Engineer: The target is a DUF2147 domain-containing protein from Bacteroidota: MYKVLFSFLLMLVSMAGFSQNTKDPIIGKWTDDAQDRTIEFVAQGDHFNAVILKAKDGSLVGKTQISGLQKNGSDAYKNGTIYVIKQGKTASCTAKINGNNQLVITGKMGFFSKSQTWTRTK

The starting binder is a nanobody: QVQLVESGGGLVQVGGSLRLSCVVSGSTFSSSNIGWYRQAPGKRREMVADILPDGDKFYAGSVKGRFTISRDNAKKTSYLQMNNVKPEDTGVYYCRLRSRRSYWGQGTQVTVSS

Computed backbone of the complex, before any changes:
Amino acid sequence: MYKVLFSFLLMLVSMAGFSQNTKDPIIGKWTDDAQDRTIEFVAQGDHFNAVILKAKDGSLVGKTQISGLQKNGSDAYKNGTIYVIKQGKTASCTAKINGNNQLVITGKMGFFSKSQTWTRTK
Amino acid sequence: QVQLVESGGGLVQVGGSLRLSCVVSGSTFSSSNIGWYRQAPGKRREMVADILPDGDKFYAGSVKGRFTISRDNAKKTSYLQMNNVKPEDTGVYYCRLRSRRSYWGQGTQVTVSS
């Protein structure tokens, strides 16, 4: 017989044109083919951390590669820490996104500076 | 309120040892990174050591082999054991808790003298 279907509470709220709720460009997966390594950046409050998803040495998978990166403009990041896991050492780091798919991470240890280029994985 | 209180600083002779403590209150401790930083006069604050929630420990190259970081989650405390200290270890030592935000202590002075 006839029944009234009122049980569907479908709330589609779209805030087109005024929303600034976009995911930070650093969030996601990045690869460095020279190292055969993949890392994933995730947010932790106002910081970004990277966890190793793939590495030649499988014992590294699940460990933190980078922690504490903070936004420094629209596509730059500062005050990060790189963990040199096999040596038990740290270096400070910065990061910069060039274009949509290139992440340059620059580590500093004393007088020496080294950059590594990572490519976004979709 | 989150508070970090360092203690154990003071005067120590070259080649000697000193143990610093950092007590944390008002925050989750066991799931957070805790680290030690130092600042010498006229220099930028630099990382000395970091200990992750899983217990992995990392050091600046200048202190590796001489300093040991540890944590006691039950006491919400981190320790920095400083052995074989050198004049360049002189500075104010700060602990830093990284949870949802970064929190810093007020620092404790370490002075290495001959």
């Amino acid at each position: 017989m006839y029944k009234v279907l009122f049980s569907f509470l479908l709330m589609l709220v779209s805030m087109a044109g005024f929303s600034q709720n976009t995911k930070d460009p650093i969030i996601g997966k990045w690869t460095d083919d020279a190292q055969d390594r993949t890392i994933e950046f995730v947010a932790q409050g106002d910081h970004f951390n990277a966890v190793i998803l793939k590495a030649k040495d499988g014992s590294l998978v699940g460990k933190t590669q980078i922690s504490g990166l903070q936004k420094n403009g629209s596509d730059a990041y500062k005050n990060g820490t790189i963990y040199v896991i096999k040596q038990g050492k740290t270096a400070s780091c910065t990061a910069k996104i060039n274009g949509n798919n290139q992440l340059v991470i620059t580590g500093k240890m004393g007088f020496f500076s080294k950059s590594q280029t990572w490519t976004r994985t979709k | 309120q989150v508070q970090l209180v360092e203690s154990g600083g003071g005067l120590v002779q070259v080649g000697g040892s000193l143990r610093l403590s950092c007590v944390v209150s008002g925050s989750t401790f066991s799931s957070s990174n805790i680290g030690w930083y130092r600042q010498a006069p006229g220099k930028r604050r630099e990382m000395v050591a970091d200990i992750l929630p899983d217990g992995d420990k990392f050091y600046a190259g200048s202190v590796k082999g001489r300093f040991t970081i540890s944590r006691d989650n039950a006491k919400k405390t981190s320790y920095l054991q400083m052995n074989n200290v050198k004049p360049e270890d002189t500075g104010v030592y700060y602990c830093r808790l990284r949870s949802r935000r970064s929190y810093w202590g007020q620092g404790t002075q370490v002075t290495v003298s001959s």

How does it sit, numbering each chain sequentially?

Analyst: Its CDR2 lies along a target strand. Binder residues D50, L52 and F58 gather around target Y83, binder Y59 pairs its backbone with target G88 and T90, and binder D56 forms a salt bridge with target K63. CDR3 meets a second patch, target Q44 through H47. All structures and binding effects here are computed, not measured, and may be mistaken.

Engineer: What happens with the binder substitutions F58->G and Y59->A?

Analyst: Predicted binding is sharply reduced, and no reliable pose emerges. F58 rests against target Y83, I85 and G88 through T90. Glycine removes that ring and may also loosen the backbone pairing next door.

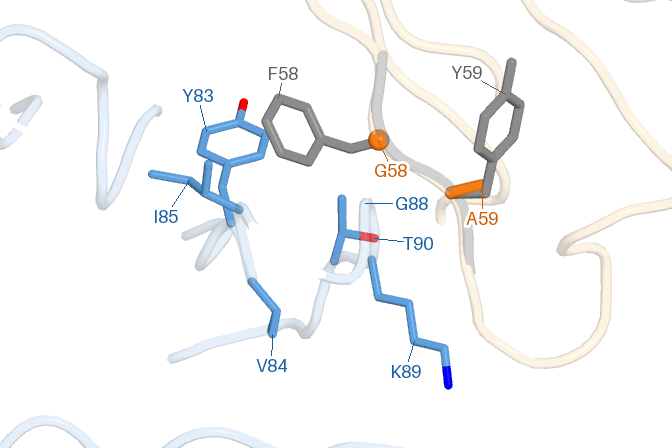
F58->G and Y59->A near target Y83, G88 and T90, with old side chains gray, new ones orange and target residues blue. In every panel, a dashed line is a polar contact in that particular model; the text goes by what most predictions agree on, which may be fewer bonds.

Engineer: And N33->I, D56->I and K57->L?

Analyst: This variant underperforms badly in silico and cannot be placed with confidence. It gives up N33's hydrogen bond to target Y83 and D56's salt bridge, while K57 only grazes target G88. The lost charge pair is a plausible cause, though it is not isolated.

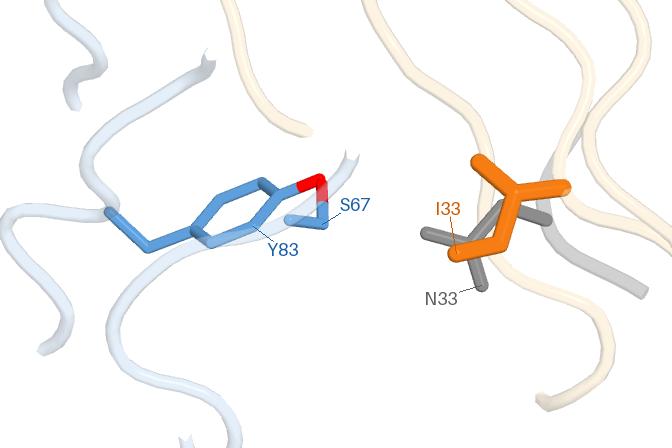
N33->I beside target S67 and Y83.

Engineer: How about S31->I with F58->M?

Analyst: Predicted binding falls steeply, leaving the pose uncertain. S31 in CDR1 has no lasting target contact, so suspicion falls on position 58, where flexible methionine may replace a flat ring poorly.

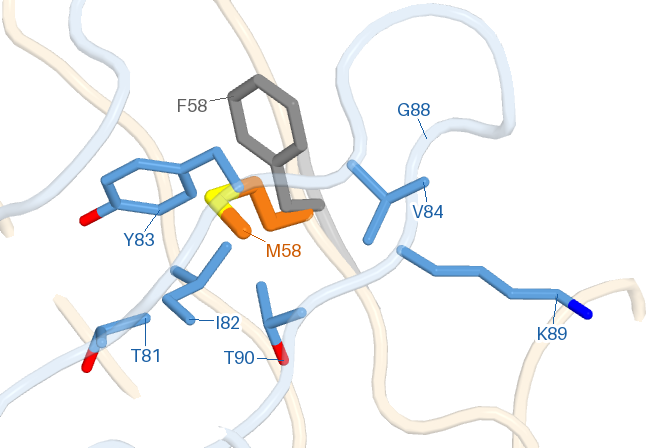
F58->M near target Y83, K89 and T90.

Engineer: What do L52->T, D56->W and Y59->R do?

Analyst: They greatly reduce predicted binding, with no dependable pose. Threonine offers target Y83 less nonpolar surface than leucine, and tryptophan cannot form the salt bridge to target K63. Arginine could keep Y59's backbone bonds, but adds positive charge near target K89.

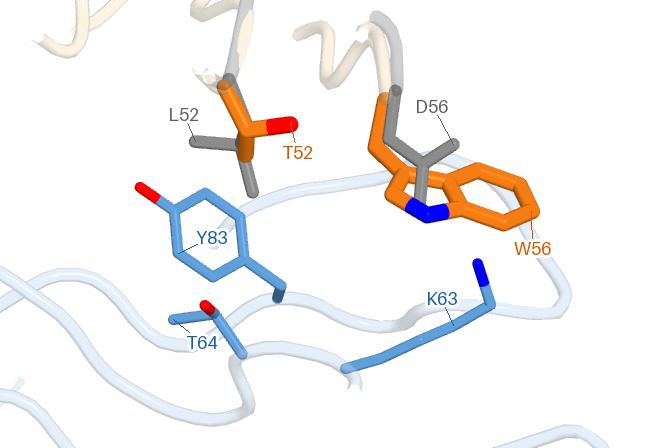
D56->W and L52->T near target K63, T64 and Y83.

Engineer: What about L52->I and R98->I?

Analyst: The pair underperforms in silico, so the starting design remains the current lead. L52 leans on target Y83, while R98 in CDR3 lies against target H47 and hydrogen-bonds to target S67 and Y83. Isoleucine branches close to the backbone and may fit either site awkwardly, but there is no trustworthy pose to check.

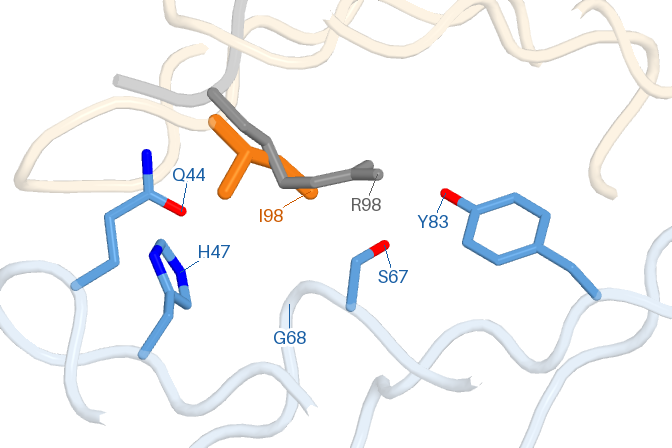
R98->I among target H47, S67 and Y83.

Engineer: The next round has N33->T, Y59->S and R101->H. How does it fare?

Analyst: Predicted binding is greatly improved, and this becomes the current lead. R101 only brushes the target, whereas H101 sits against target D46 and hydrogen-bonds to it. S59 keeps the backbone pairing, which needs no tyrosine ring. T33 merely grazes target Y83, and hydrogen bonds from R98 to target S67 and S99 to target Q44 disappear. Histidine's contact may help, but no substitution can take sole credit.

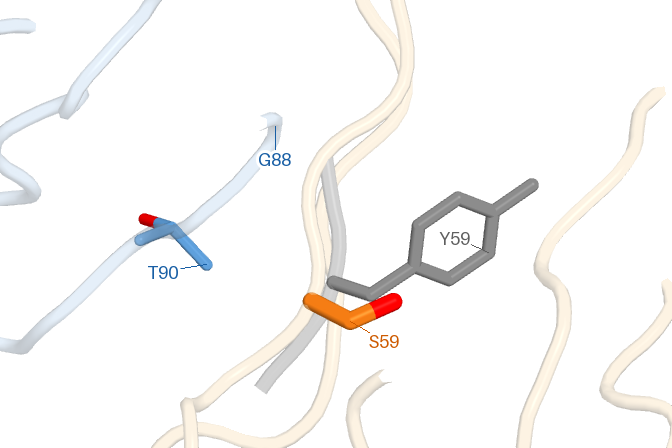
Y59->S beside target G88 and T90.

Engineer: From there, what about F58->W and S99->N?

Analyst: They underperform by a wide margin in silico, without a credible pose. S99 only skims target Q44 and H47 in the current lead. Tryptophan may be too bulky for F58's place between target Y83 and T90.

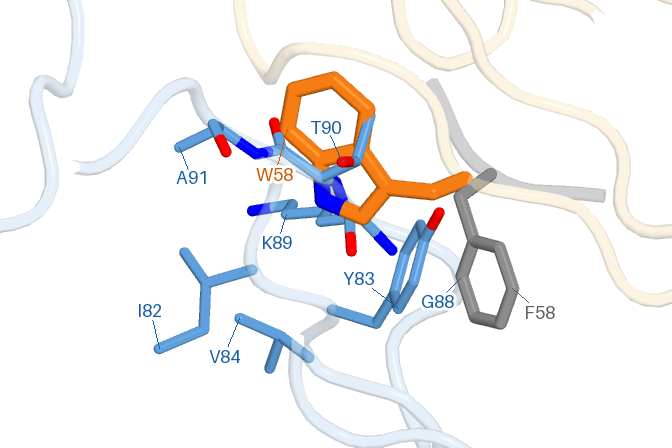
F58->W near target Y83, G88 and T90.

Engineer: And T33->N, F58->Y and R98->L?

Analyst: That combination outperforms the current lead in silico and replaces it. N33 now hydrogen-bonds to target S67, Y58 preserves phenylalanine's packing, and L98 covers target H47 without arginine's charge. Together these seem to outweigh the lost hydrogen bonds from R96 to target N79 and S102 to target H47.

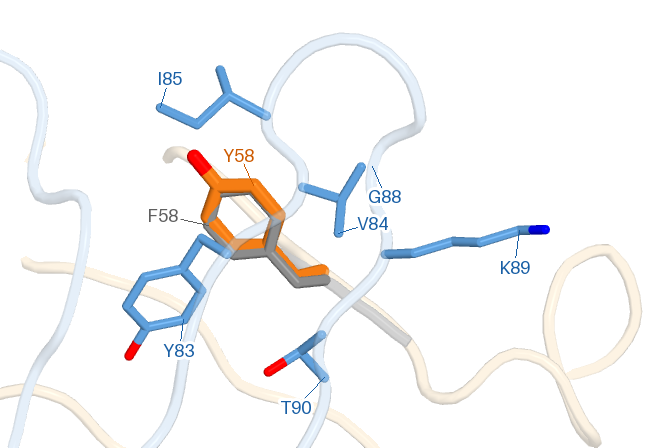
F58->Y near target Y83, I85 and K89.

Engineer: What follows from R96->T and H101->R?

Analyst: A large drop in predicted binding, with no settled pose. H101's bond to target D46 is given up, while R96 makes only a glancing contact with target T81. R96 might support the shape of CDR3, but the contacts do not establish the cause.

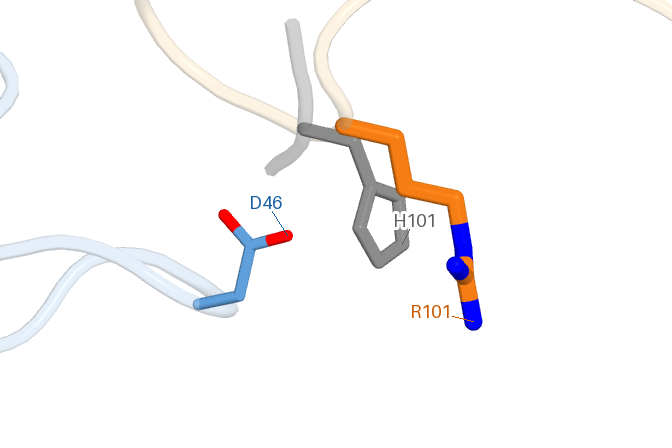
H101->R beside target D46.

Engineer: How do K57->Q, Y58->R and R100->V compare?

Analyst: They underperform heavily in silico, and their placement is unresolved. Arginine replaces the ring lying against target Y83, a likely cost. Valine might also disturb R100's fit against target G45 and its backbone bond to target D46. K57 has little contact to lose.

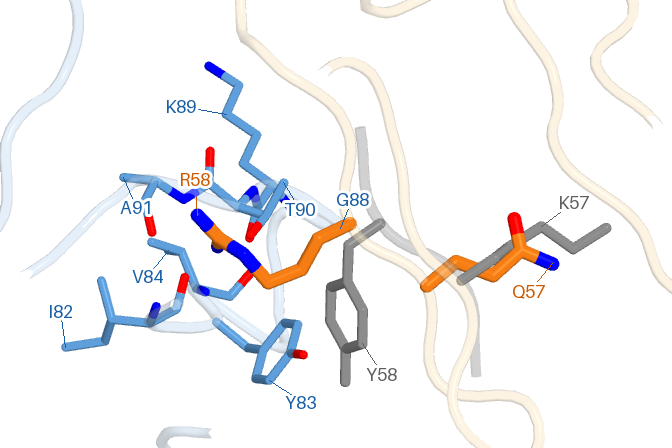
Y58->R and K57->Q near target Y83, G88 and K89.

Engineer: What about Y58->F with H101->L?

Analyst: Predicted binding is much reduced, and the nanobody shifts. L101 still touches target D46, but its side chain cannot hydrogen-bond. F58 lacks tyrosine's contacts with target G88 and K89, and N33 loses its bond to target S67. Since phenylalanine serves in earlier leads, a greasy leucine against an acidic residue is the likelier problem.

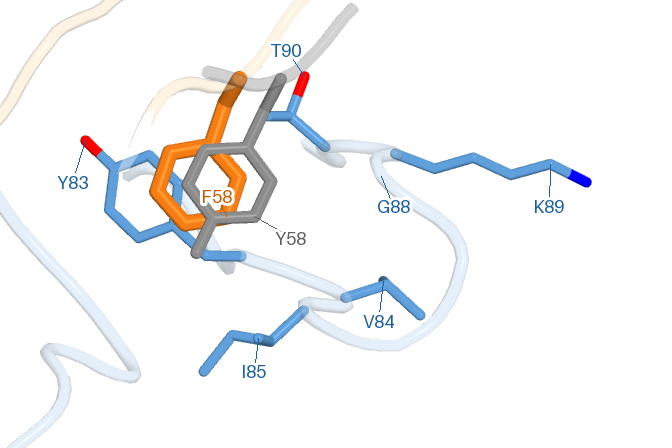
Y58->F near target Y83, I85 and T90.

Engineer: And Y58->T with S99->T?

Analyst: This pair strongly underperforms in silico, yielding no convincing pose. Threonine is probably too small to cover Y58's patch around target Y83. S99 bonds through its backbone to target Q44 and H47, an arrangement that a branched side chain could strain.

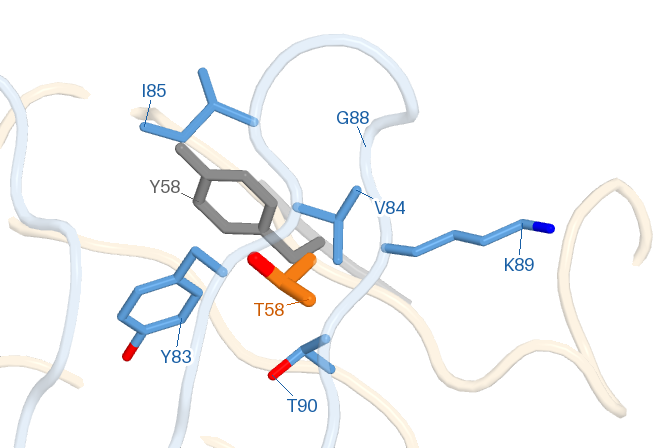
Y58->T near target Y83, I85 and G88.

Engineer: What comes of S59->D and L98->N?

Analyst: Predicted binding is reduced, despite new polar contacts. D59 keeps the backbone pairing and adds a salt bridge to target K89. N98 stays against target H47 and gains a backbone bond to target Q44, while R96 bonds to the backbone of target G68 and N79. However, binder L52, K64 and R100 lose packing against target T64, G88 and G45, respectively. The new bonds may not repay that loss and the cost of shedding water.

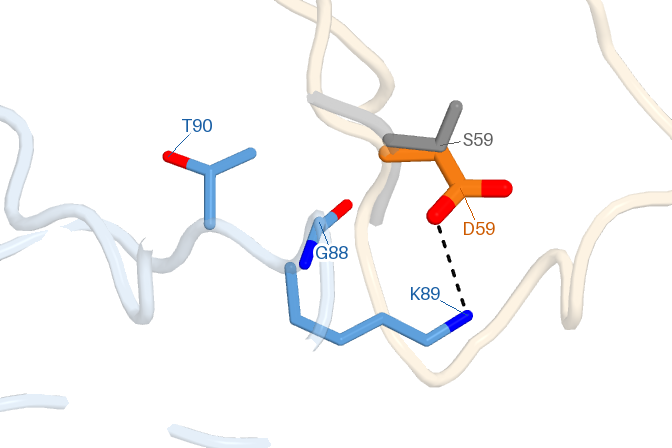
S59->D beside target G88, K89 and T90.

Engineer: How about D56->Q and S102->D?

Analyst: Predicted binding drops markedly, and no pose is well supported. Neutral glutamine cannot reproduce D56's salt bridge with target K63. S102 hardly reaches target Q70, though a new charge there could also contribute.

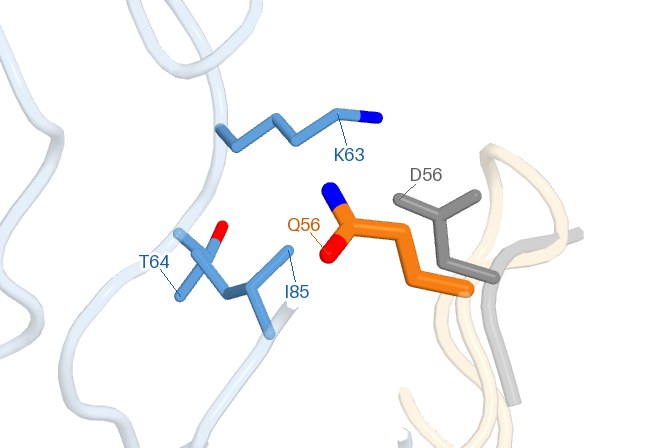
D56->Q near target K63, T64 and I85.

Engineer: What do N33->I and H101->R give?

Analyst: They outperform the current lead in silico and are carried forward. The contacts do not explain why. I33 only skims target S67 and Y83, R101 only skims target D46 and H47, both former hydrogen bonds vanish, and Y58 loses its packing against target T90. Each substitution also appears in an earlier losing round, so its partners or the surrounding sequence probably matter there.

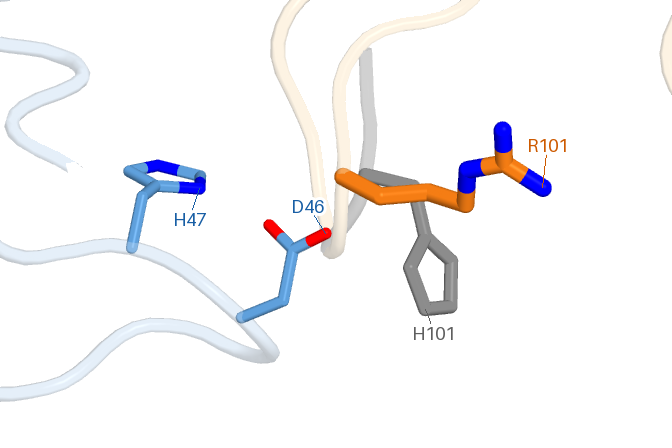
H101->R beside target D46 and H47.

Engineer: And I33->P, D56->V and S59->A?

Analyst: The variant underperforms severely in silico, with no reliable placement. Valine removes the salt bridge to target K63. I33 has little target contact, but proline could distort the backbone there. Alanine should in principle still allow S59's backbone pairing.

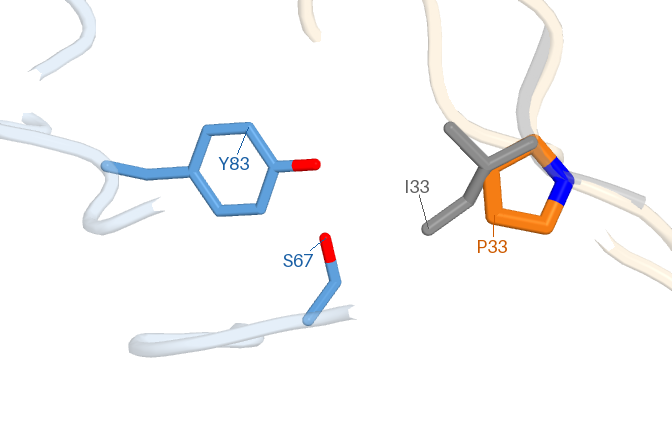
I33->P beside target S67 and Y83.

Engineer: Which design comes out best overall?

Analyst: The one from the N33->I and H101->R round, whose predicted binding is greatly improved over the start, with a confidently modelled interface. Its net substitutions are N33->I, F58->Y, Y59->S and R98->L: QVQLVESGGGLVQVGGSLRLSCVVSGSTFSSSIIGWYRQAPGKRREMVADILPDGDKYSAGSVKGRFTISRDNAKKTSYLQMNNVKPEDTGVYYCRLLSRRSYWGQGTQVTVSS

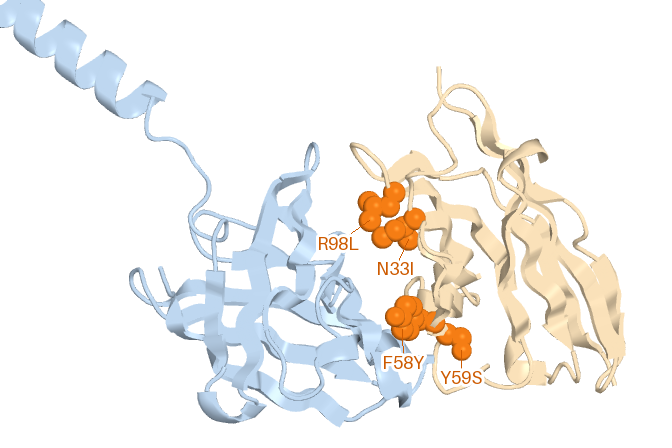
The whole final complex, with the target pale blue, the binder pale orange and side chains that differ from the start as orange spheres.

Engineer: So what does this target want from a binder?

Analyst: The predictions favor tyrosine or phenylalanine at binder position 58, joining D50 and L52 around target Y83, and an acidic D56 facing target K63. Position 59 works through its backbone, so a small serine suffices. Framework residues M47 and K64 add packing along the same target strands.

In CDR3, they favor leucine at 98 against target H47, with backbone bonds from S99 and R100 to target Q44 and D46. Positions 33 and 101 need not hydrogen-bond, since isoleucine and arginine do well together.

They disfavor nonaromatic residues or tryptophan at 58, removing the charge at 56, and trading packing for extra polar bonds. Every round combines substitutions, so each of these preferences is an inference.